Engineer: An aspartate on a helix of the target, an octopus CS domain-containing protein, pairs with positive side chains of our minibinder.

The target sequence is: MSNSTMEVKEPESVITEEIDLLTVRVNLSIPGLHVKKSFMPFTKQKPHNAKVSVKFEERRLEVDVIIEKKNVNYQFKIKKLPGAIIDCAEQYEKDKIILTLTKKAEESWVASLDDGLETDI

The starting binder is: YNLDNYILNKQGIRVEQFKDGRRITKLWNLYISKDGKYALFVYREFYQNPKGERFLLKEEFLRAPL

Folding the sequences together gives this model.
């Protein structure tokens, strides 16, 4: 009854790393995210206890994670990425979401990332 | 992070953002020898508090063959 409104939280931490001129990795710490371990290597695992929405546009990125048993909605929204992207691949592990951003053009975001990613919360 | 990739790209950055600050790891090329056989890189780690003040946590100079 009193729990009909979910608590909105940011990820516990956000790790952003430029891997190379075409690739940026974003690691979102999401406490309580559960993924079943697979004995098949290199298979993508999906969380079983959460509803995850990952949306991206040319320079935008939005992640919503709903963990109903914890009554929490983790949100990570970037209004303006340092550059354009053409893909956002997802990997899930216990307590984290790993996003691999593919840039539209070879360019370094090192100078732009010095201030971290601008979030819209 | 992958130091070999940073050296290959001649730069790299990793930013960990928390509610109470950031931890920043950077590597960039400082110098390339005249004969092009060696490069000097600087590696730094910073903590930046919510006020934007940076504190140098670690600094190393790395010499690598090219």

How do they meet?

Analyst: That is target Asp114, beside the hydrophobic Val110 and Leu113. Nearby, the binder's first strand pairs with the target strand spanning Glu12 to Glu18. All structures and shifts in binding here come from computation, not experiment. Each candidate is compared with the reference, the best design so far.

Engineer: Binder Phe18 only grazes target Glu12. What does isoleucine in its place do?

Analyst: Predicted binding is essentially unchanged, so phenylalanine stays. Isoleucine brushes target Glu12 and Ser13, apparently too lightly to matter.

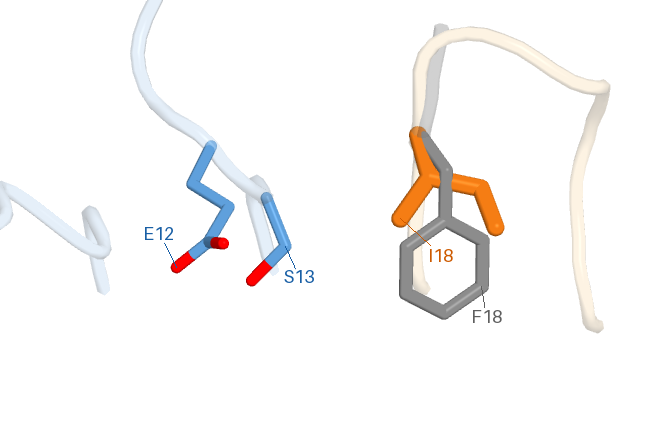
Isoleucine (orange) in place of binder Phe18 (gray), with target Glu12 and Ser13 (blue). Each close-up shows one of several predicted models, with close polar atoms joined by dashes; the discussion ignores those that don't recur across predictions.

Engineer: What about serine in place of Asn2, which skims target Glu17, and proline in place of Arg14, which rests against target Ile15 and Glu17?

Analyst: That candidate ranks far lower, with no reliable pose. Proline fits strands poorly and may distort this one, though its effect isn't isolated.

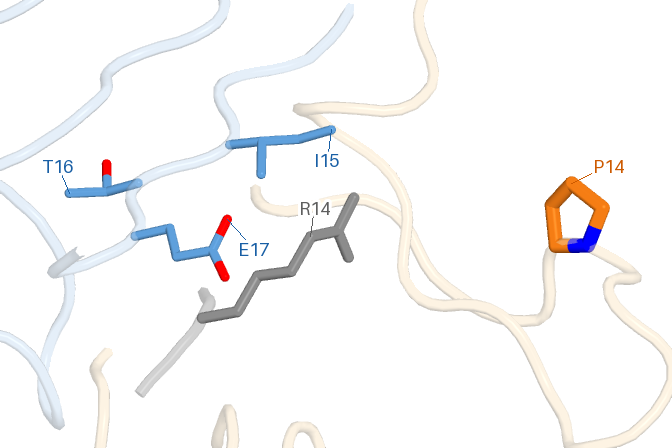
Proline in place of Arg14, overlaid on the earlier pose beside target Ile15, Thr16 and Glu17.

Engineer: Binder Tyr6 lies against target Glu17 and hydrogen-bonds to it. And with glutamine there?

Analyst: It is predicted to bind worse, and its placement is uncertain. Glutamine can hydrogen-bond too, so the loss may be the ring's packing.

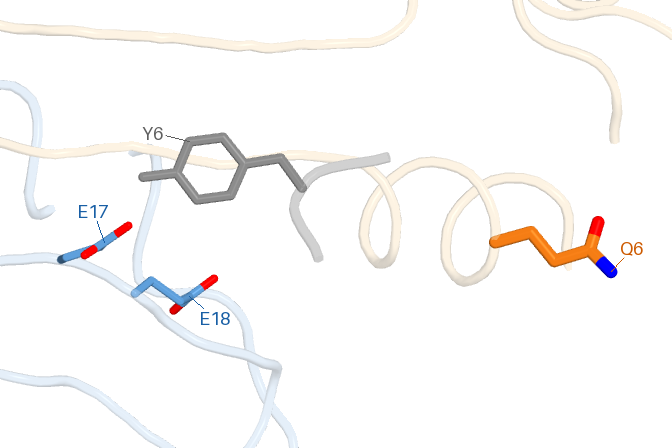
Glutamine in place of Tyr6, overlaid on the earlier pose near target Glu17 and Glu18.

Engineer: Binder Ile13 pairs with the backbone of target Glu18 and nestles against Val110, Leu113 and Asp114. How does asparagine fare there?

Analyst: It comes out far behind, without a dependable pose. A small polar amide probably cannot cover that largely hydrophobic patch.

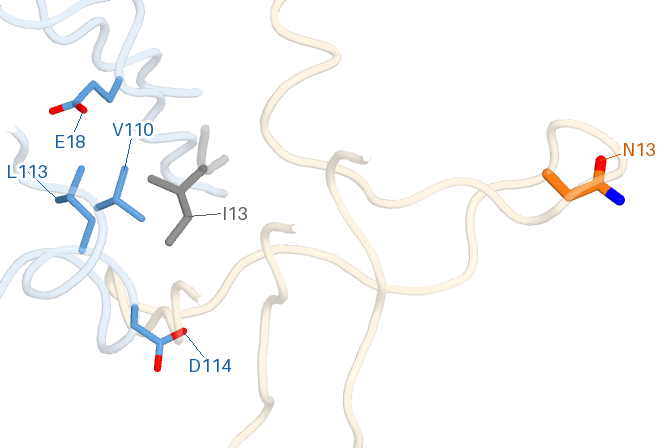
Asparagine in place of Ile13, overlaid on the earlier pose with target Glu18, Val110, Leu113 and Asp114.

Engineer: Take glutamate in place of Gln11, which touches target Val110 and hydrogen-bonds to Ser108, plus valine in place of Lys58, which has no stable contact.

Analyst: The predicted effect is positive, and this becomes the reference. Glu11 keeps those contacts, and Val58 makes no lasting ones. Binder Val15 now meets target Leu113, and binder Arg22 bonds to target Asp114's backbone, while binder Tyr6 loses its hydrogen bond. Valine may stabilize its strand, but this pair cannot assign credit.

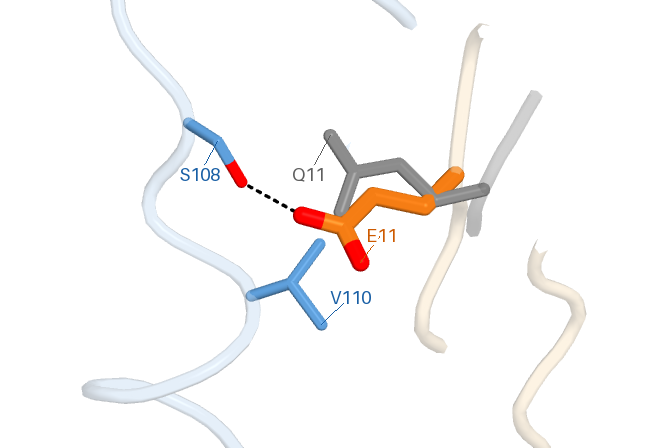
Glutamate in place of Gln11, with target Ser108 and Val110.

Engineer: And arginine in place of Gly12, which grazes target Val110, with lysine in place of Pro50, a loop residue without steady contact?

Analyst: Predicted binding is improved, and both carry forward. Arg12 forms a salt bridge with target Glu17 and bonds to Glu18's backbone, while Lys50 stays unengaged. Binder Glu11 loses its bond to target Ser108, and binder Lys26 its packing against target Asp114. Added positive charge from either change plausibly suits this acidic site.

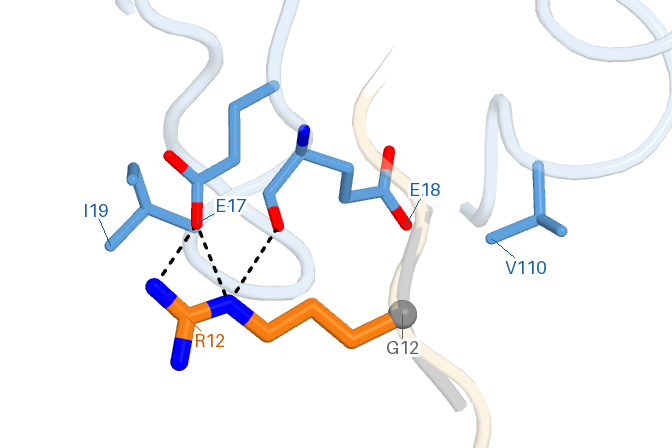
Arginine in place of Gly12, with target Glu17, Glu18, Ile19 and Val110.

Engineer: Binder Arg22, on the second strand, hydrogen-bonds to the target backbone at Leu113, Asp114 and Asp115. What if phenylalanine takes its place?

Analyst: The candidate ranks far lower, with no convincing pose. Phenylalanine's ring cannot donate those hydrogen bonds, a likely cause.

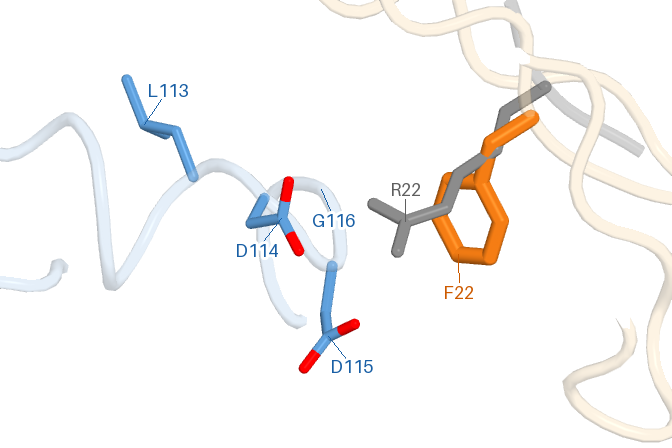
Phenylalanine in place of Arg22, with target Leu113 through Gly116.

Engineer: Consider asparagine in place of Lys26 and serine in place of Arg54. Both originals form salt bridges with target Asp114.

Analyst: Predicted binding is sharply reduced, and the pose is unresolved. Short neutral side chains presumably leave the aspartate without its partners, though either change could dominate.

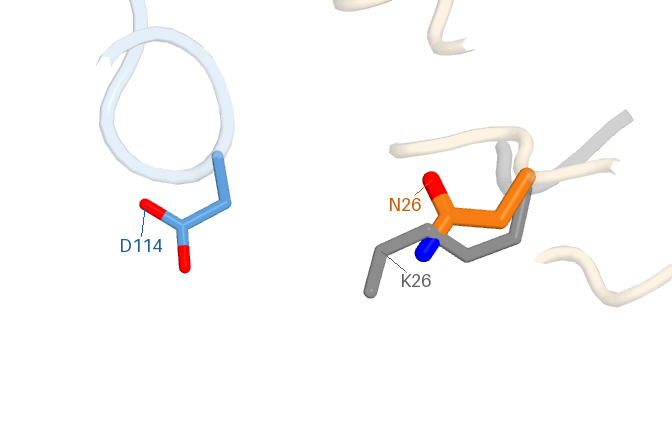
Asparagine in place of Lys26, with target Asp114.

Engineer: What about histidine in place of Ile13 and leucine in place of Val15? Both originals pair with the target strand and touch target Leu113.

Analyst: The predicted effect is strongly negative, with no trustworthy contacts to inspect. Histidine's polarity or leucine's extra length may spoil the fit, and both lack the beta-branching that favors strands.

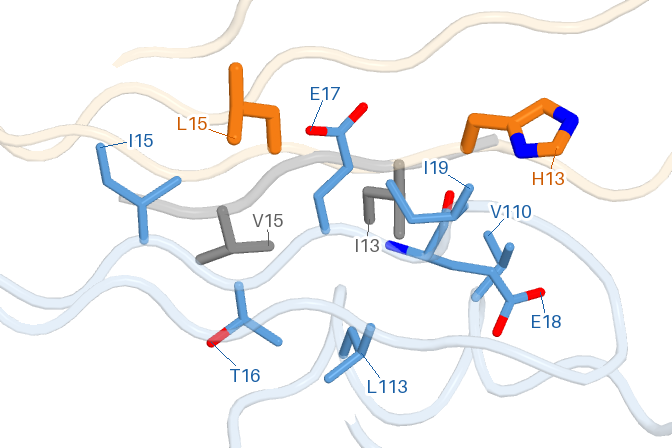
Histidine and leucine in place of Ile13 and Val15, overlaid on the earlier pose near target Thr16, Glu18, Val110 and Leu113.

Engineer: And tryptophan in place of Val15 with phenylalanine in place of Gln17, the backbone partners of target Thr16 and Val14?

Analyst: This falls far behind in the prediction and finds no clear placement. Large rings may crowd the paired strands apart.

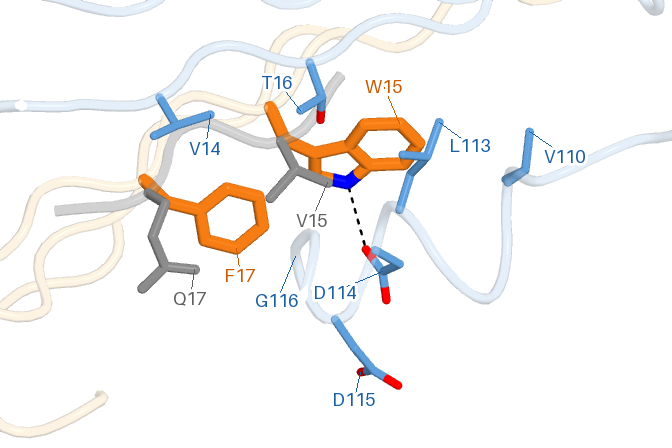
Tryptophan and phenylalanine in place of Val15 and Gln17, near target Val14, Thr16, Leu113 and Gly116.

Engineer: How about glutamine in place of Ile13, against target Val110 and Leu113?

Analyst: It is predicted to bind far worse, its pose uncertain. As with asparagine, polarity seems the trouble, and greater length is no remedy.

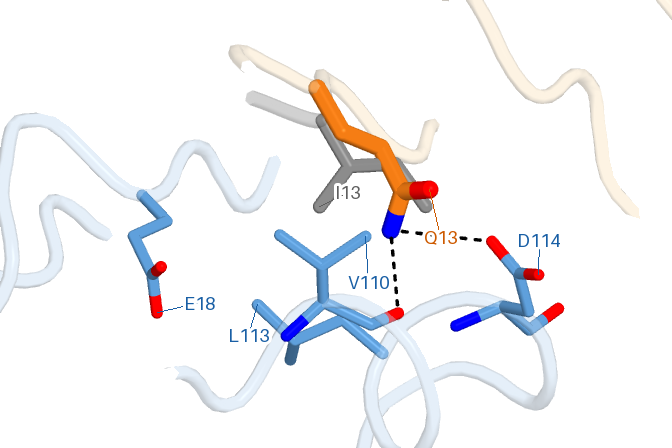
Glutamine in place of Ile13, with target Glu18, Val110, Leu113 and Asp114.

Engineer: Binder Glu11 leans on target Val110. What happens with glutamine back in its place?

Analyst: It comes out ahead and becomes the reference. Gln11 keeps that contact, and binder Lys19 gains packing with target Glu10 and Glu12, plus backbone pairing with the latter. Binder Arg12 and Arg22 lose bonds to the target backbone. Removing a negative charge may ease repulsion, which hints that Val58 drove the earlier gain, although the background differs.

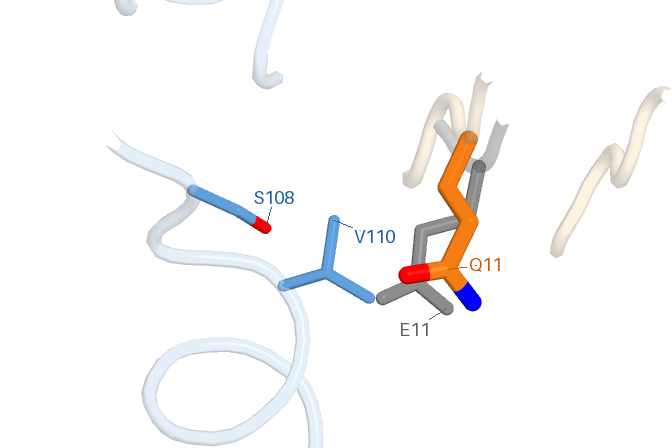
Glutamine in place of Glu11, with target Ser108 and Val110.

Engineer: And glutamine in place of Asn29, on the second strand, with no persistent target contact?

Analyst: It ranks about level and isn't kept. The longer amide doesn't engage the target either.

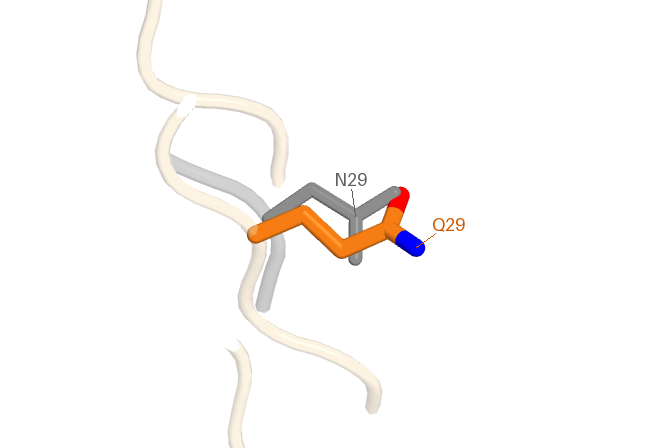
Glutamine in place of Asn29, with no target residue nearby.

Engineer: Binder Tyr1, at the chain's start, also lacks steady contact. What does glutamine do there?

Analyst: The predicted effect is neutral, so the reference stands. This end seems to contribute little to the interface.

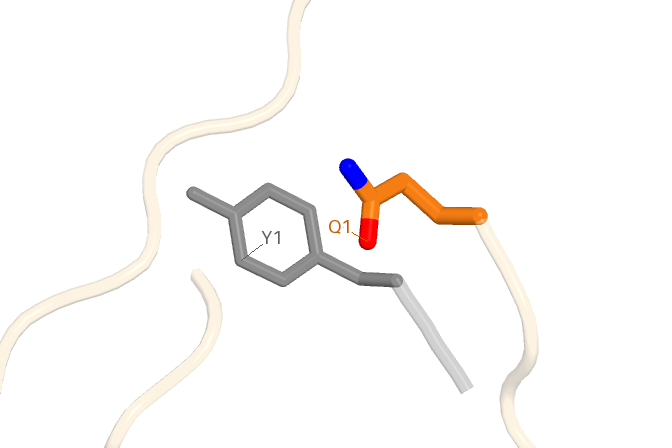
Glutamine in place of Tyr1, with no target residue in range.

Engineer: What of glutamate in place of Arg63, unengaged on the fourth strand?

Analyst: Predicted binding is about the same, and arginine stays. Glutamate makes no stable contact either, so charge probably matters mainly near the interface.

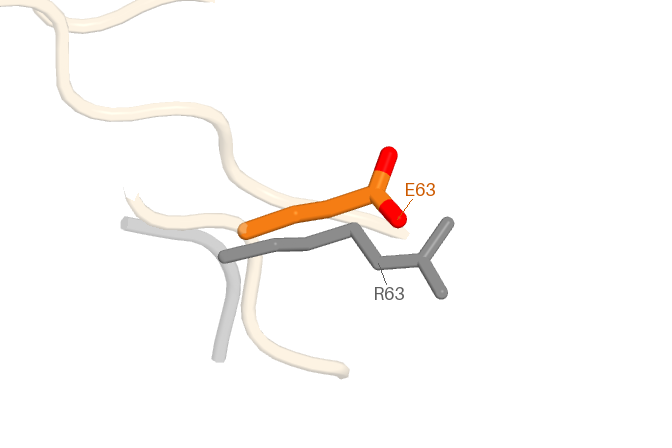
Glutamate in place of Arg63, with no target residue close enough to show.

Engineer: Take glycine in place of Arg12, which bridges to target Glu17, and isoleucine in place of Arg14, which lies across target Ile15 and Glu17.

Analyst: The candidate roughly ties, and neither change is kept. Gly12 skims target Glu18 and Val110, Ile14 touches target Glu17, and binder Gln11 regains its bond to target Ser108. The salt bridge may be dispensable, or its loss offset.

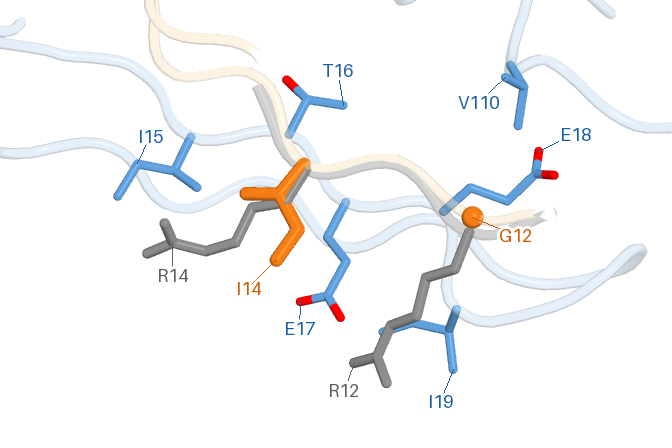
Glycine and isoleucine in place of Arg12 and Arg14, near target Ile15, Glu17, Glu18 and Val110.

Engineer: Binder Lys19, in a loop, touches target Glu10 and holds Glu12 by backbone pairing and a salt bridge. What about phenylalanine there, plus valine in place of Leu27, which brushes target Val110?

Analyst: Predicted binding drops steeply, leaving no credible pose. Losing lysine's charge beside those glutamates is a plausible cause, but valine may contribute.

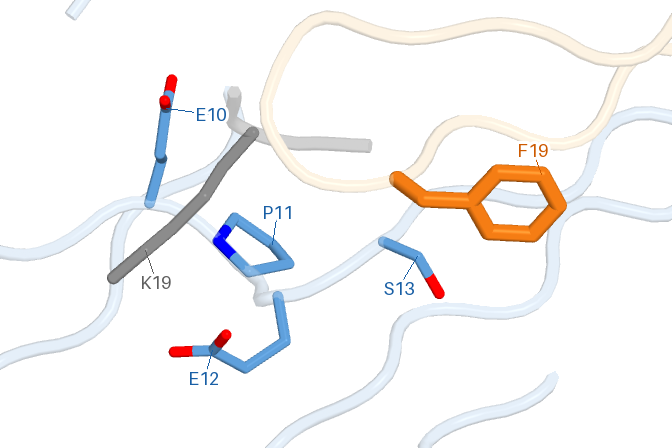
Phenylalanine in place of Lys19, overlaid on the earlier pose with target Glu10 through Ser13.

Engineer: And methionine in place of that same Lys19, with tryptophan in place of Phe18, which now rests on target Ser13?

Analyst: It ranks far lower and cannot be placed reliably. Methionine has similar reach but no charge, again suggesting the salt bridge matters, though tryptophan's bulk could also hurt.

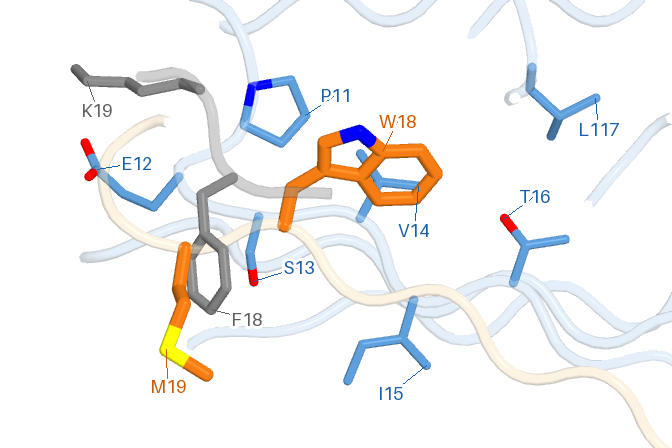
Tryptophan and methionine in place of Phe18 and Lys19, overlaid on the earlier pose near target Glu12, Ser13 and Val14.

Engineer: Which design comes out best overall?

Analyst: The one with arginine in place of Gly12, lysine in place of Pro50 and valine in place of Lys58. It is predicted to bind far better than the start, with a confidently modelled interface.

Its sequence is: YNLDNYILNKQRIRVEQFKDGRRITKLWNLYISKDGKYALFVYREFYQNKKGERFLLVEEFLRAPL

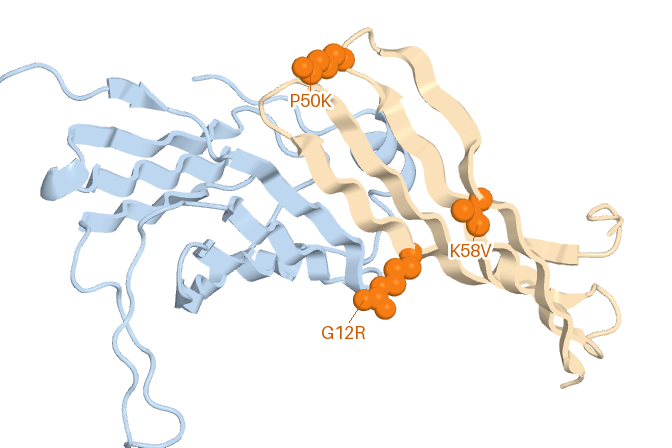
The final complex, target pale blue and binder pale orange, with side chains that differ from the start as orange spheres.

Engineer: So what does this target want from a binder?

Analyst: The predictions favor backbone pairing with the target strand through binder Ile13, Val15, Gln17 and Lys19. They favor hydrophobic isoleucine at position 13, against target Val110 and Leu113, and probably compact valine at 15. Tyrosine is preferred over glutamine at 6, and neutral glutamine over glutamate at 11.

Around that core they favor positive side chains, on evidence mostly from paired changes: binder Lys19 by target Glu12, binder Lys26 and Arg54 near target Asp114, and, less certainly, binder Arg12 by target Glu17. Binder Arg22 also looks worth keeping, although in the final model its neighbor Arg23 bonds to the backbone of target Asp114 and Asp115. The predictions argue against polar residues at 13, proline in the pairing strand, large rings at 15 and 17 together, and stripping away the positive charges that face target Glu12 and Asp114.